The target is a DUF2249 domain-containing protein from unclassified Gammaproteobacteria.

Target sequence: MRAKEITLDACDLEPPEPYELATAALKNLQPGEYVRLLIPRQPRILYPWLAEHSFMATTRRINDELFEIFIWAGHDTDTGSEINHMLK

Starting minibinder sequence: SPEELMTFFVYYVLYGDDDELKDAVETLRRLIRKYGMTLSELRELFLETVRKRKLSPEQVRRVARVFREGIREISQ

Structure prediction before any mutation:
């Protein structure tokens, strides 16, 4: 994996703080970077925000109380390809 | 930002599940706590946020109802 991961562990944060954390990181996202967000419930409200701001995401459910959301800039197709390959 | 938090409020009401309605109210509390917003300022931000979106009349009524109820709860 050449892309650089920015890990955001939001499992101990109260809503809406996980979304504030995620969006702040994404506004500063650089080419070749992606966010890995750890959150205890599916972040339903994050997806409309991501779409509005041209981010792509793949969500992986680890268990009933843990989700991984991998988020990258939609135009950064190399990073997206690396993430999709990693998750196969 | 206050604009992003109010957008999240709207999204909680429209796209969240029943458990996430408490998160909508907590988002309003965070706007007050973090940004020092008065209730009047909060109402103005709410109206502007809703106006910028293309919501159906039913969606507008739903978000407005939850906003009023949330303000009432915060004021208790």
């Amino acid at each position: 994996m050449r892309a650089k991961e920015i890990t955001l562990d939001a499992c101990d944060l109260e809503p809406p703080e996980p979304y504030e954390l995620a969006t702040a990181a994404l506004k500063n996202l650089q080419p070749g970077e992606y966010v890995r967000l750890l959150i205890p419930r599916q972040p339903r409200i994050l997806y409309p925000w991501l779409a509005e701001h041209s981010f792509m995401a793949t969500t992986r459910r680890i268990n009933d109380e843990l989700f991984e959301i991998f988020i990258w800039a939609g135009h950064d197709t190399d990073t997206g390809s690396e993430i999709n390959h990693m998750l196969k | 930002s206050p604009e992003e938090l109010m957008t999240f409020f709207v999204y909680y009401v429209l796209y969240g599940d029943d458990d996430e309605l408490k998160d909508a109210v907590e988002t309003l509390r965070r706007l007050i706590r973090k940004y020092g917003m008065t209730l009047s300022e909060l109402r103005e931000l709410f109206l502007e946020t809703v106006r910028k979106r293309k919501l159906s009349p039913e969606q507008v009524r739903r978000v407005a109802r939850v906003f009023r109820e949330g303000i009432r709860e915060i004021s208790q």

However plausible they seem, all structures and binding effects here are computed predictions, not measurements.

Should p.Tyr15Ala go into the binder's affinity-maturation round?

Prediction: No; it seems to undermine binding. Tyr15, in the binder's first helix, rests against target Pro48, whereas alanine only grazes target Arg44. Aromatic rings pack well against proline, and losing that pairing probably explains the drop. The starting design remains the incumbent, the best so far.

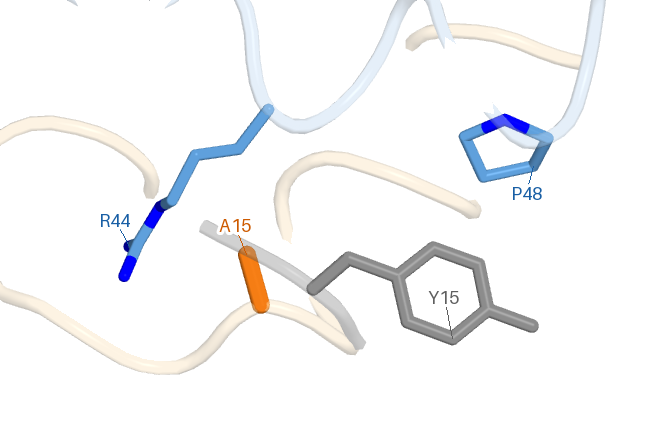
The p.Tyr15Ala site, with the old side chain gray, the new one orange, and target Arg44 and Pro48 blue. Only one of the repeated predictions is pictured each time, with dashes for its possible hydrogen bonds; the discussion ignores those that don't recur across predictions.

After p.Glu4Asp, how well does this binder bind?

Prediction: Probably better than before. The shorter acid in the first helix keeps the salt bridge to target Lys27 and adds both packing and a hydrogen bond with target Trp49. Engaging that ring apparently outweighs the loss of a salt bridge between binder Glu20 and target Arg44. Asp4 is carried forward.

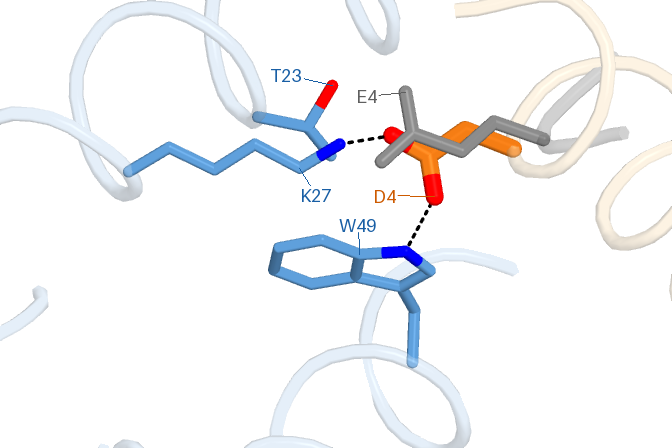
The p.Glu4Asp site with target Thr23, Lys27 and Trp49.

Tighter or looser binding after p.Glu20Arg in the binder's second helix?

Prediction: Looser. Binder Glu20 only brushes target Arg44 and Ile45, and arginine finds no lasting partner. Elsewhere, binder Phe8 leaves target Thr23 and Trp49 for Pro16, and binder Tyr11 also loses Trp49. A positive charge near target Arg44 may push the binder into a poorer position. The incumbent stays.

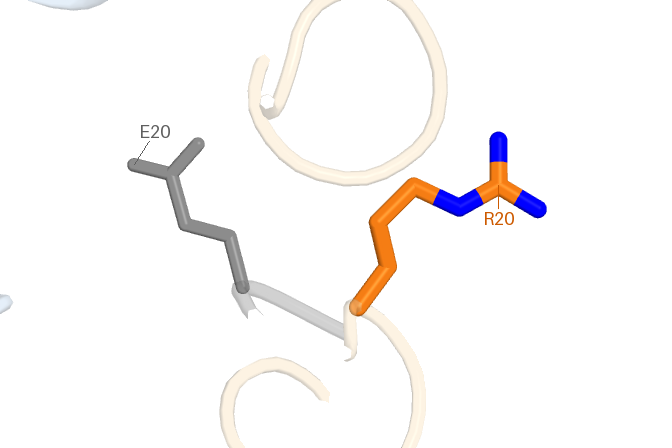
The p.Glu20Arg site, with the old binder laid onto the new pose and no target residue near enough to draw.

True or false: the p.Leu5Ile variant would outperform the incumbent in binding the target?

Prediction: False, it would underperform by a wide margin. Leu5, in the first helix, lies against target Pro16 and Glu20; isoleucine keeps only the latter. Branching next to the backbone may stop it reaching the proline, costing a nonpolar contact with no replacement. Binder Glu20 regains its salt bridge to target Arg44, evidently to little avail. Leu5 is retained.

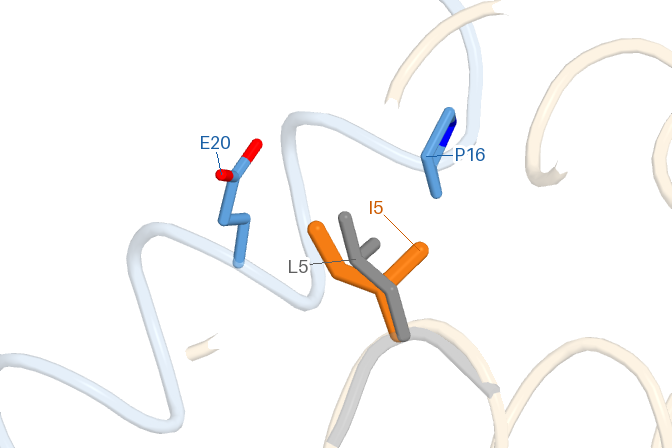
The p.Leu5Ile site with target Pro16 and Glu20.

What is your best estimate: does p.Leu5Gln strengthen, weaken or preserve binding?

Prediction: Weakens it greatly, by this estimate. Glutamine likewise keeps target Glu20 and loses Pro16, and its polar amide is a poor stand-in for leucine's hydrocarbon tip. Together, these steps suggest that position 5 needs nonpolar packing beyond what target Glu20 offers. Leucine stays again.

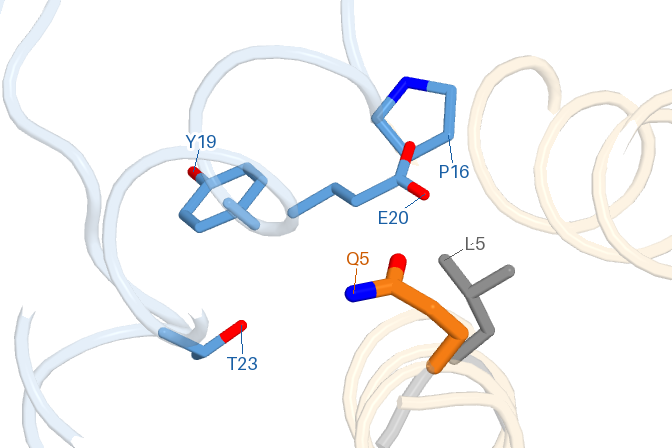
The p.Leu5Gln site with target Pro16, Tyr19, Glu20 and Thr23.

In what direction, if any, would p.Tyr12Trp move binding?

Prediction: Upward. Tyr12, in the first helix, touches target Tyr19 and Ile45. Tryptophan holds both and extends to target Pro15 and Pro16, while binder Phe8 picks up target Leu46. The broader ring probably covers this nonpolar patch well enough to offset a lost salt bridge between binder Asp23 and target Arg41. Trp12 joins the incumbent.

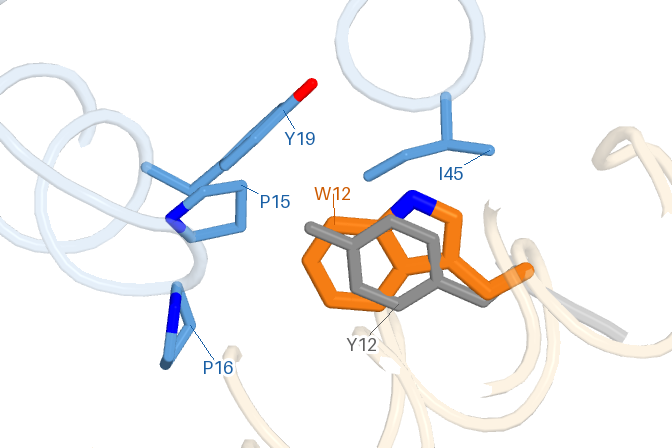
The p.Tyr12Trp site with target Pro15, Pro16, Tyr19 and Ile45.

Should p.Glu26Arg go into the affinity-maturation round?

Prediction: Optional; binding seems unaffected. From the second helix, Glu26 hardly reaches target Pro15 and Pro16. Arginine engages that target loop, forming a salt bridge with Glu14, hydrogen bonding to the Pro15 backbone and leaning on Pro16. These contacts do not explain the tie, though ordering a long side chain and stripping its water both carry a cost. The incumbent keeps Glu26.

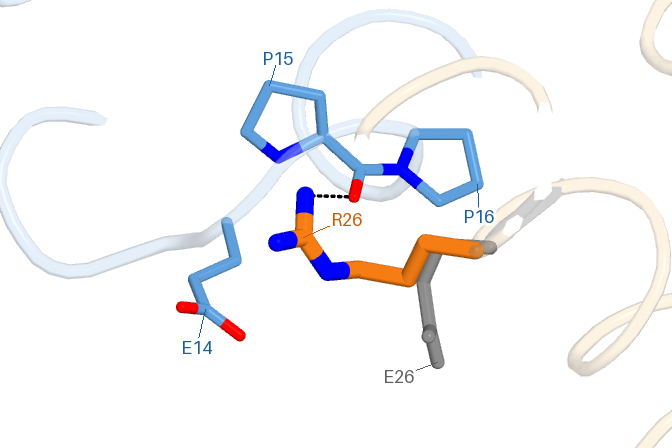
The p.Glu26Arg site with target Glu14, Pro15 and Pro16.

After p.Arg30Tyr, how well does this binder bind?

Prediction: Probably better than before. Arg30, in the second helix, lies along target Pro16 and Glu20 and forms a salt bridge with the latter. Tyrosine keeps the packing, exchanges the bridge for a hydrogen bond and reaches target Glu17. Binder Tyr35 also settles against target Glu20. A rigid, flat ring may suit this surface better than a flexible chain. Tyr30 is adopted.

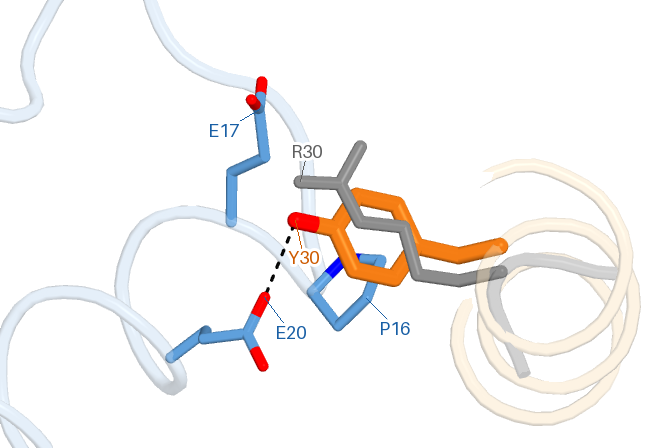
The p.Arg30Tyr site with target Pro16, Glu17 and Glu20.

Tighter or looser binding after p.Tyr30Asn?

Prediction: Much looser. Asparagine still touches target Pro16 but gives up target Glu17 and Glu20, hydrogen bond included. Both arginine and tyrosine span the distance from Pro16 to Glu20, so asparagine is probably just too short. Tyr30 stays.

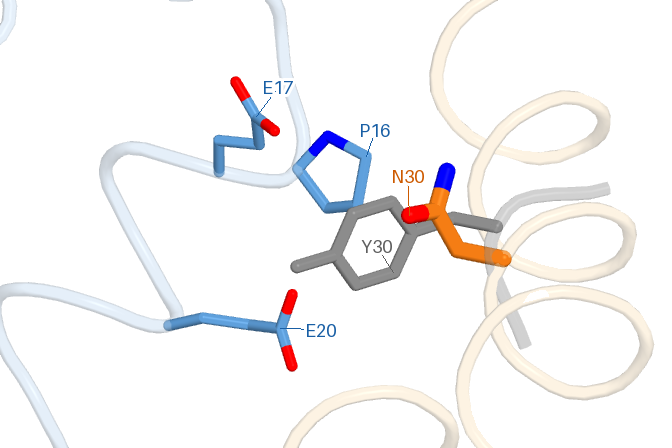
The p.Tyr30Asn site with target Pro16, Glu17 and Glu20.

True or false: a variant combining p.Asp19Glu, p.Glu26Arg and p.Tyr35Lys would outperform the incumbent?

Prediction: False, the two would tie. All three substitutions sit in the second helix. Position 19 has no stable target contact with either acid, and Arg26 only skims the target loop this time. Lys35 replaces tyrosine's hydrogen bond to target Glu20 with a salt bridge, but binder Lys34 loses its own bridge to that residue. One lysine may simply take over from the other, although this step cannot separate the effects. None of the three is kept.

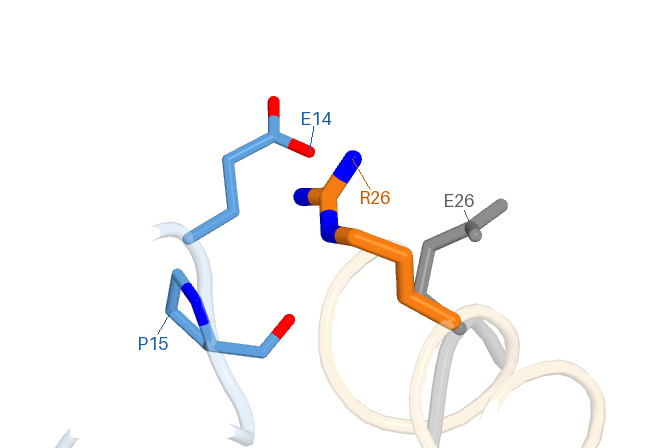
The p.Glu26Arg site in the combined variant, with target Glu14 and Pro15.

What is your best estimate: do p.Tyr11Phe, p.Asp23Asn and p.Glu26Arg together strengthen, weaken or preserve binding?

Prediction: They strengthen it, by this estimate. In the first helix, Phe11 retains the ring contacts with target Ile45, Pro48 and Trp49 but lacks the hydroxyl that bonds to target Glu52. In the second, Asn23 touches target Pro15 just as aspartate does, while Arg26 lies against target Pro15 and Pro16 and hydrogen bonds to the Pro15 backbone. Binder Tyr30 loses its hydrogen bond to target Glu20.

No single substitution can take the credit, particularly as Arg26 alone gives a tie in an earlier design. All three pass into the incumbent.

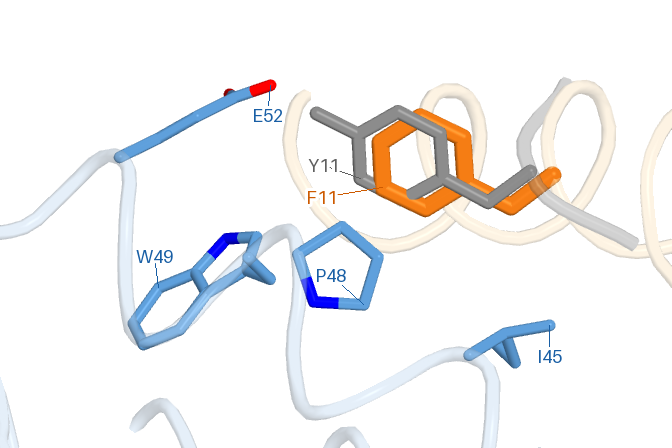
The p.Tyr11Phe site with target Ile45, Pro48, Trp49 and Glu52.

In what direction, if any, would p.Arg53Tyr move binding?

Prediction: No direction; it stays put. Arg53, in a binder loop, forms a salt bridge with target Glu52. Tyrosine offers that residue a hydrogen bond and packing instead, and binder Lys52 takes up the charge pairing, while binder Phe11 loses touch with target Trp49. Gains and losses plausibly cancel. Arg53 remains.

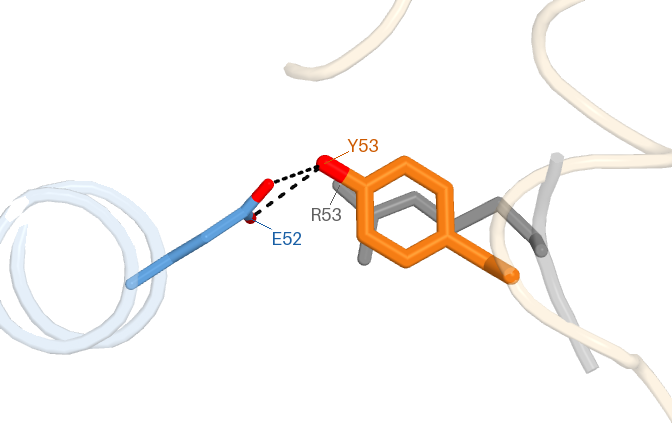
The p.Arg53Tyr site with target Glu52.

Should p.Thr27Trp go into the affinity-maturation round?

Prediction: No; it seems to undermine binding severely. Thr27, in the second helix, meets only target Pro16. Tryptophan spreads across target Pro15, Pro16, Tyr19 and Ile45, the very patch that binder Trp12 covers. Trp12 loses Pro16 and Tyr19, and binder Leu5 loses Pro16, so the new ring appears to crowd out well-placed neighbours. Thr27 stays.

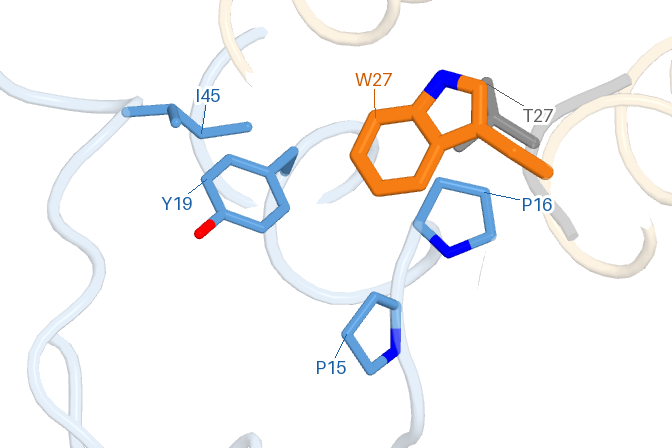
The p.Thr27Trp site with target Pro15, Pro16, Tyr19 and Ile45.

After p.Asp17Ser, p.Glu20Lys and p.Tyr35Phe, how well does this binder bind?

Prediction: Probably far less well than before. At binder loop position 17, a salt bridge to target Arg44 becomes a hydrogen bond. In the second helix, position 20 has no settled partner before or after, and Phe35 loses tyrosine's hydrogen bond and most of its contact with target Glu20. Binder Phe8 slips from target Thr23, Leu46 and Trp49 toward Pro16.

That shift echoes p.Glu20Arg and hints that negative charge near target Arg44 helps seat the binder, but the blame cannot be divided among the three. The incumbent is unchanged.

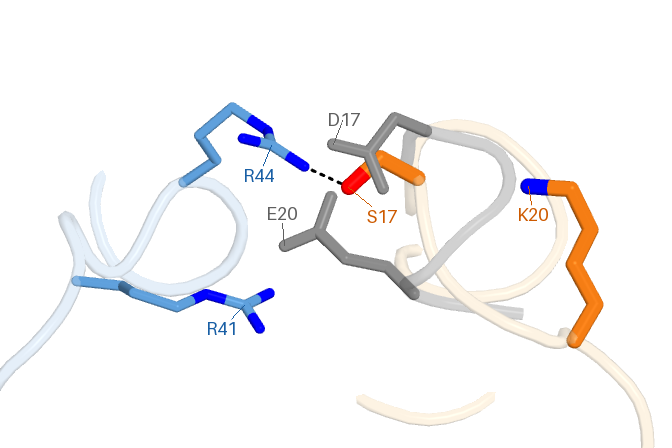
The p.Asp17Ser and p.Glu20Lys sites with target Arg41 and Arg44.

Tighter or looser binding after p.Asp4Ile?

Prediction: Neither, really. Isoleucine gives up the salt bridge to target Lys27 and the hydrogen bond to target Trp49, and binder Ser1 also lets go of Lys27. In return, Ile4 nestles against target Thr23 and Trp49, and binder Tyr30 recovers its hydrogen bond to target Glu20. Touching Trp49, which aspartate and isoleucine do and glutamate does not, may matter more here than charge. Asp4 is retained.

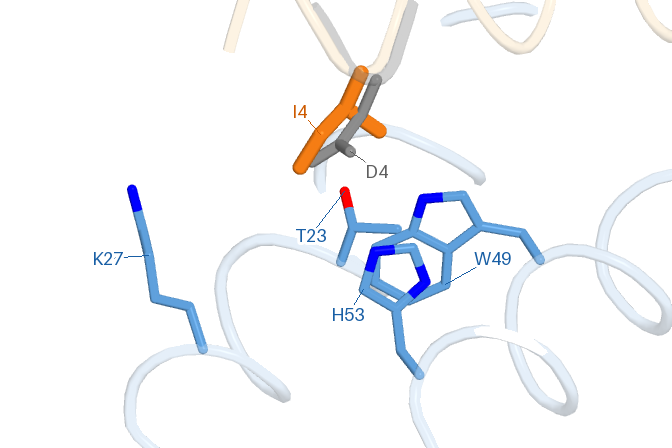
The p.Asp4Ile site with target Thr23, Lys27, Trp49 and His53.

True or false: the p.Leu5Met variant would outperform the incumbent?

Prediction: False, the two would tie. Like isoleucine and glutamine, methionine keeps target Glu20 and loses Pro16, but unlike them it gains target Tyr19. Its flexible, nonpolar chain seems to trade one ring for another, and a restored hydrogen bond from binder Tyr30 to target Glu20 may help. Leu5 stays.

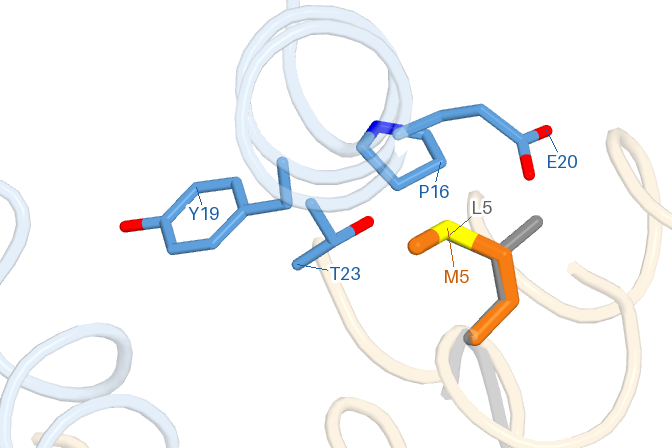
The p.Leu5Met site with target Pro16, Tyr19, Glu20 and Thr23.

The best design overall carries p.Glu4Asp, p.Tyr11Phe, p.Tyr12Trp, p.Asp23Asn, p.Glu26Arg and p.Arg30Tyr. It is predicted to bind far better than the starting design, and its interface is modelled with confidence.

Final sequence: SPEDLMTFFVFWVLYGDDDELKNAVRTLRYLIRKYGMTLSELRELFLETVRKRKLSPEQVRRVARVFREGIREISQ

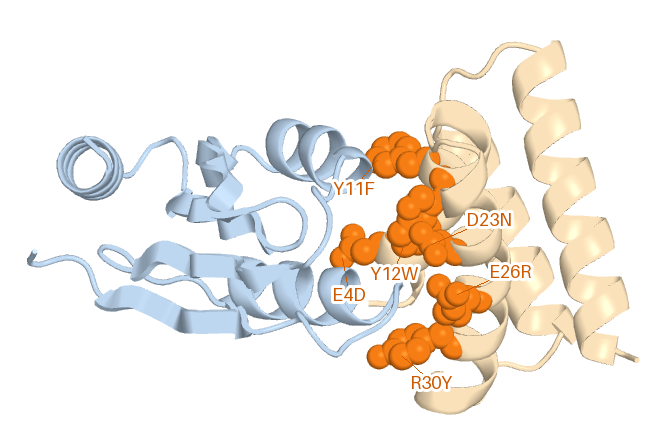
The whole final complex, with the target pale blue, the binder pale orange and the side chains that differ from the start as orange spheres.

What, then, does this target want from a binder? The predictions favor an aromatic face on the first helix: Phe8, Phe11 and Trp12 together cover target Pro15, Pro16, Tyr19, Ile45, Pro48 and Trp49, and binder Tyr15 is worth keeping alongside them. Position 5 does best with leucine or methionine, and position 4 with a side chain that meets target Trp49, whether aspartate or isoleucine.

On the second helix, they favor tyrosine at position 30, spanning target Pro16 and Glu20, and a small residue such as threonine at 27. Binder Lys34 and Tyr35 supply polar partners for target Glu20, while Asn23 and Arg26 are supported only as a set with Phe11. At the edges, the predictions favor keeping acids at binder positions 17 and 20, near target Arg44, and accept arginine or tyrosine at 53, opposite target Glu52.

They argue against alanine at binder position 15, isoleucine or glutamine at 5, a short side chain at 30, positive charge at 20, and bulk at 27 that competes for surface the binder already covers.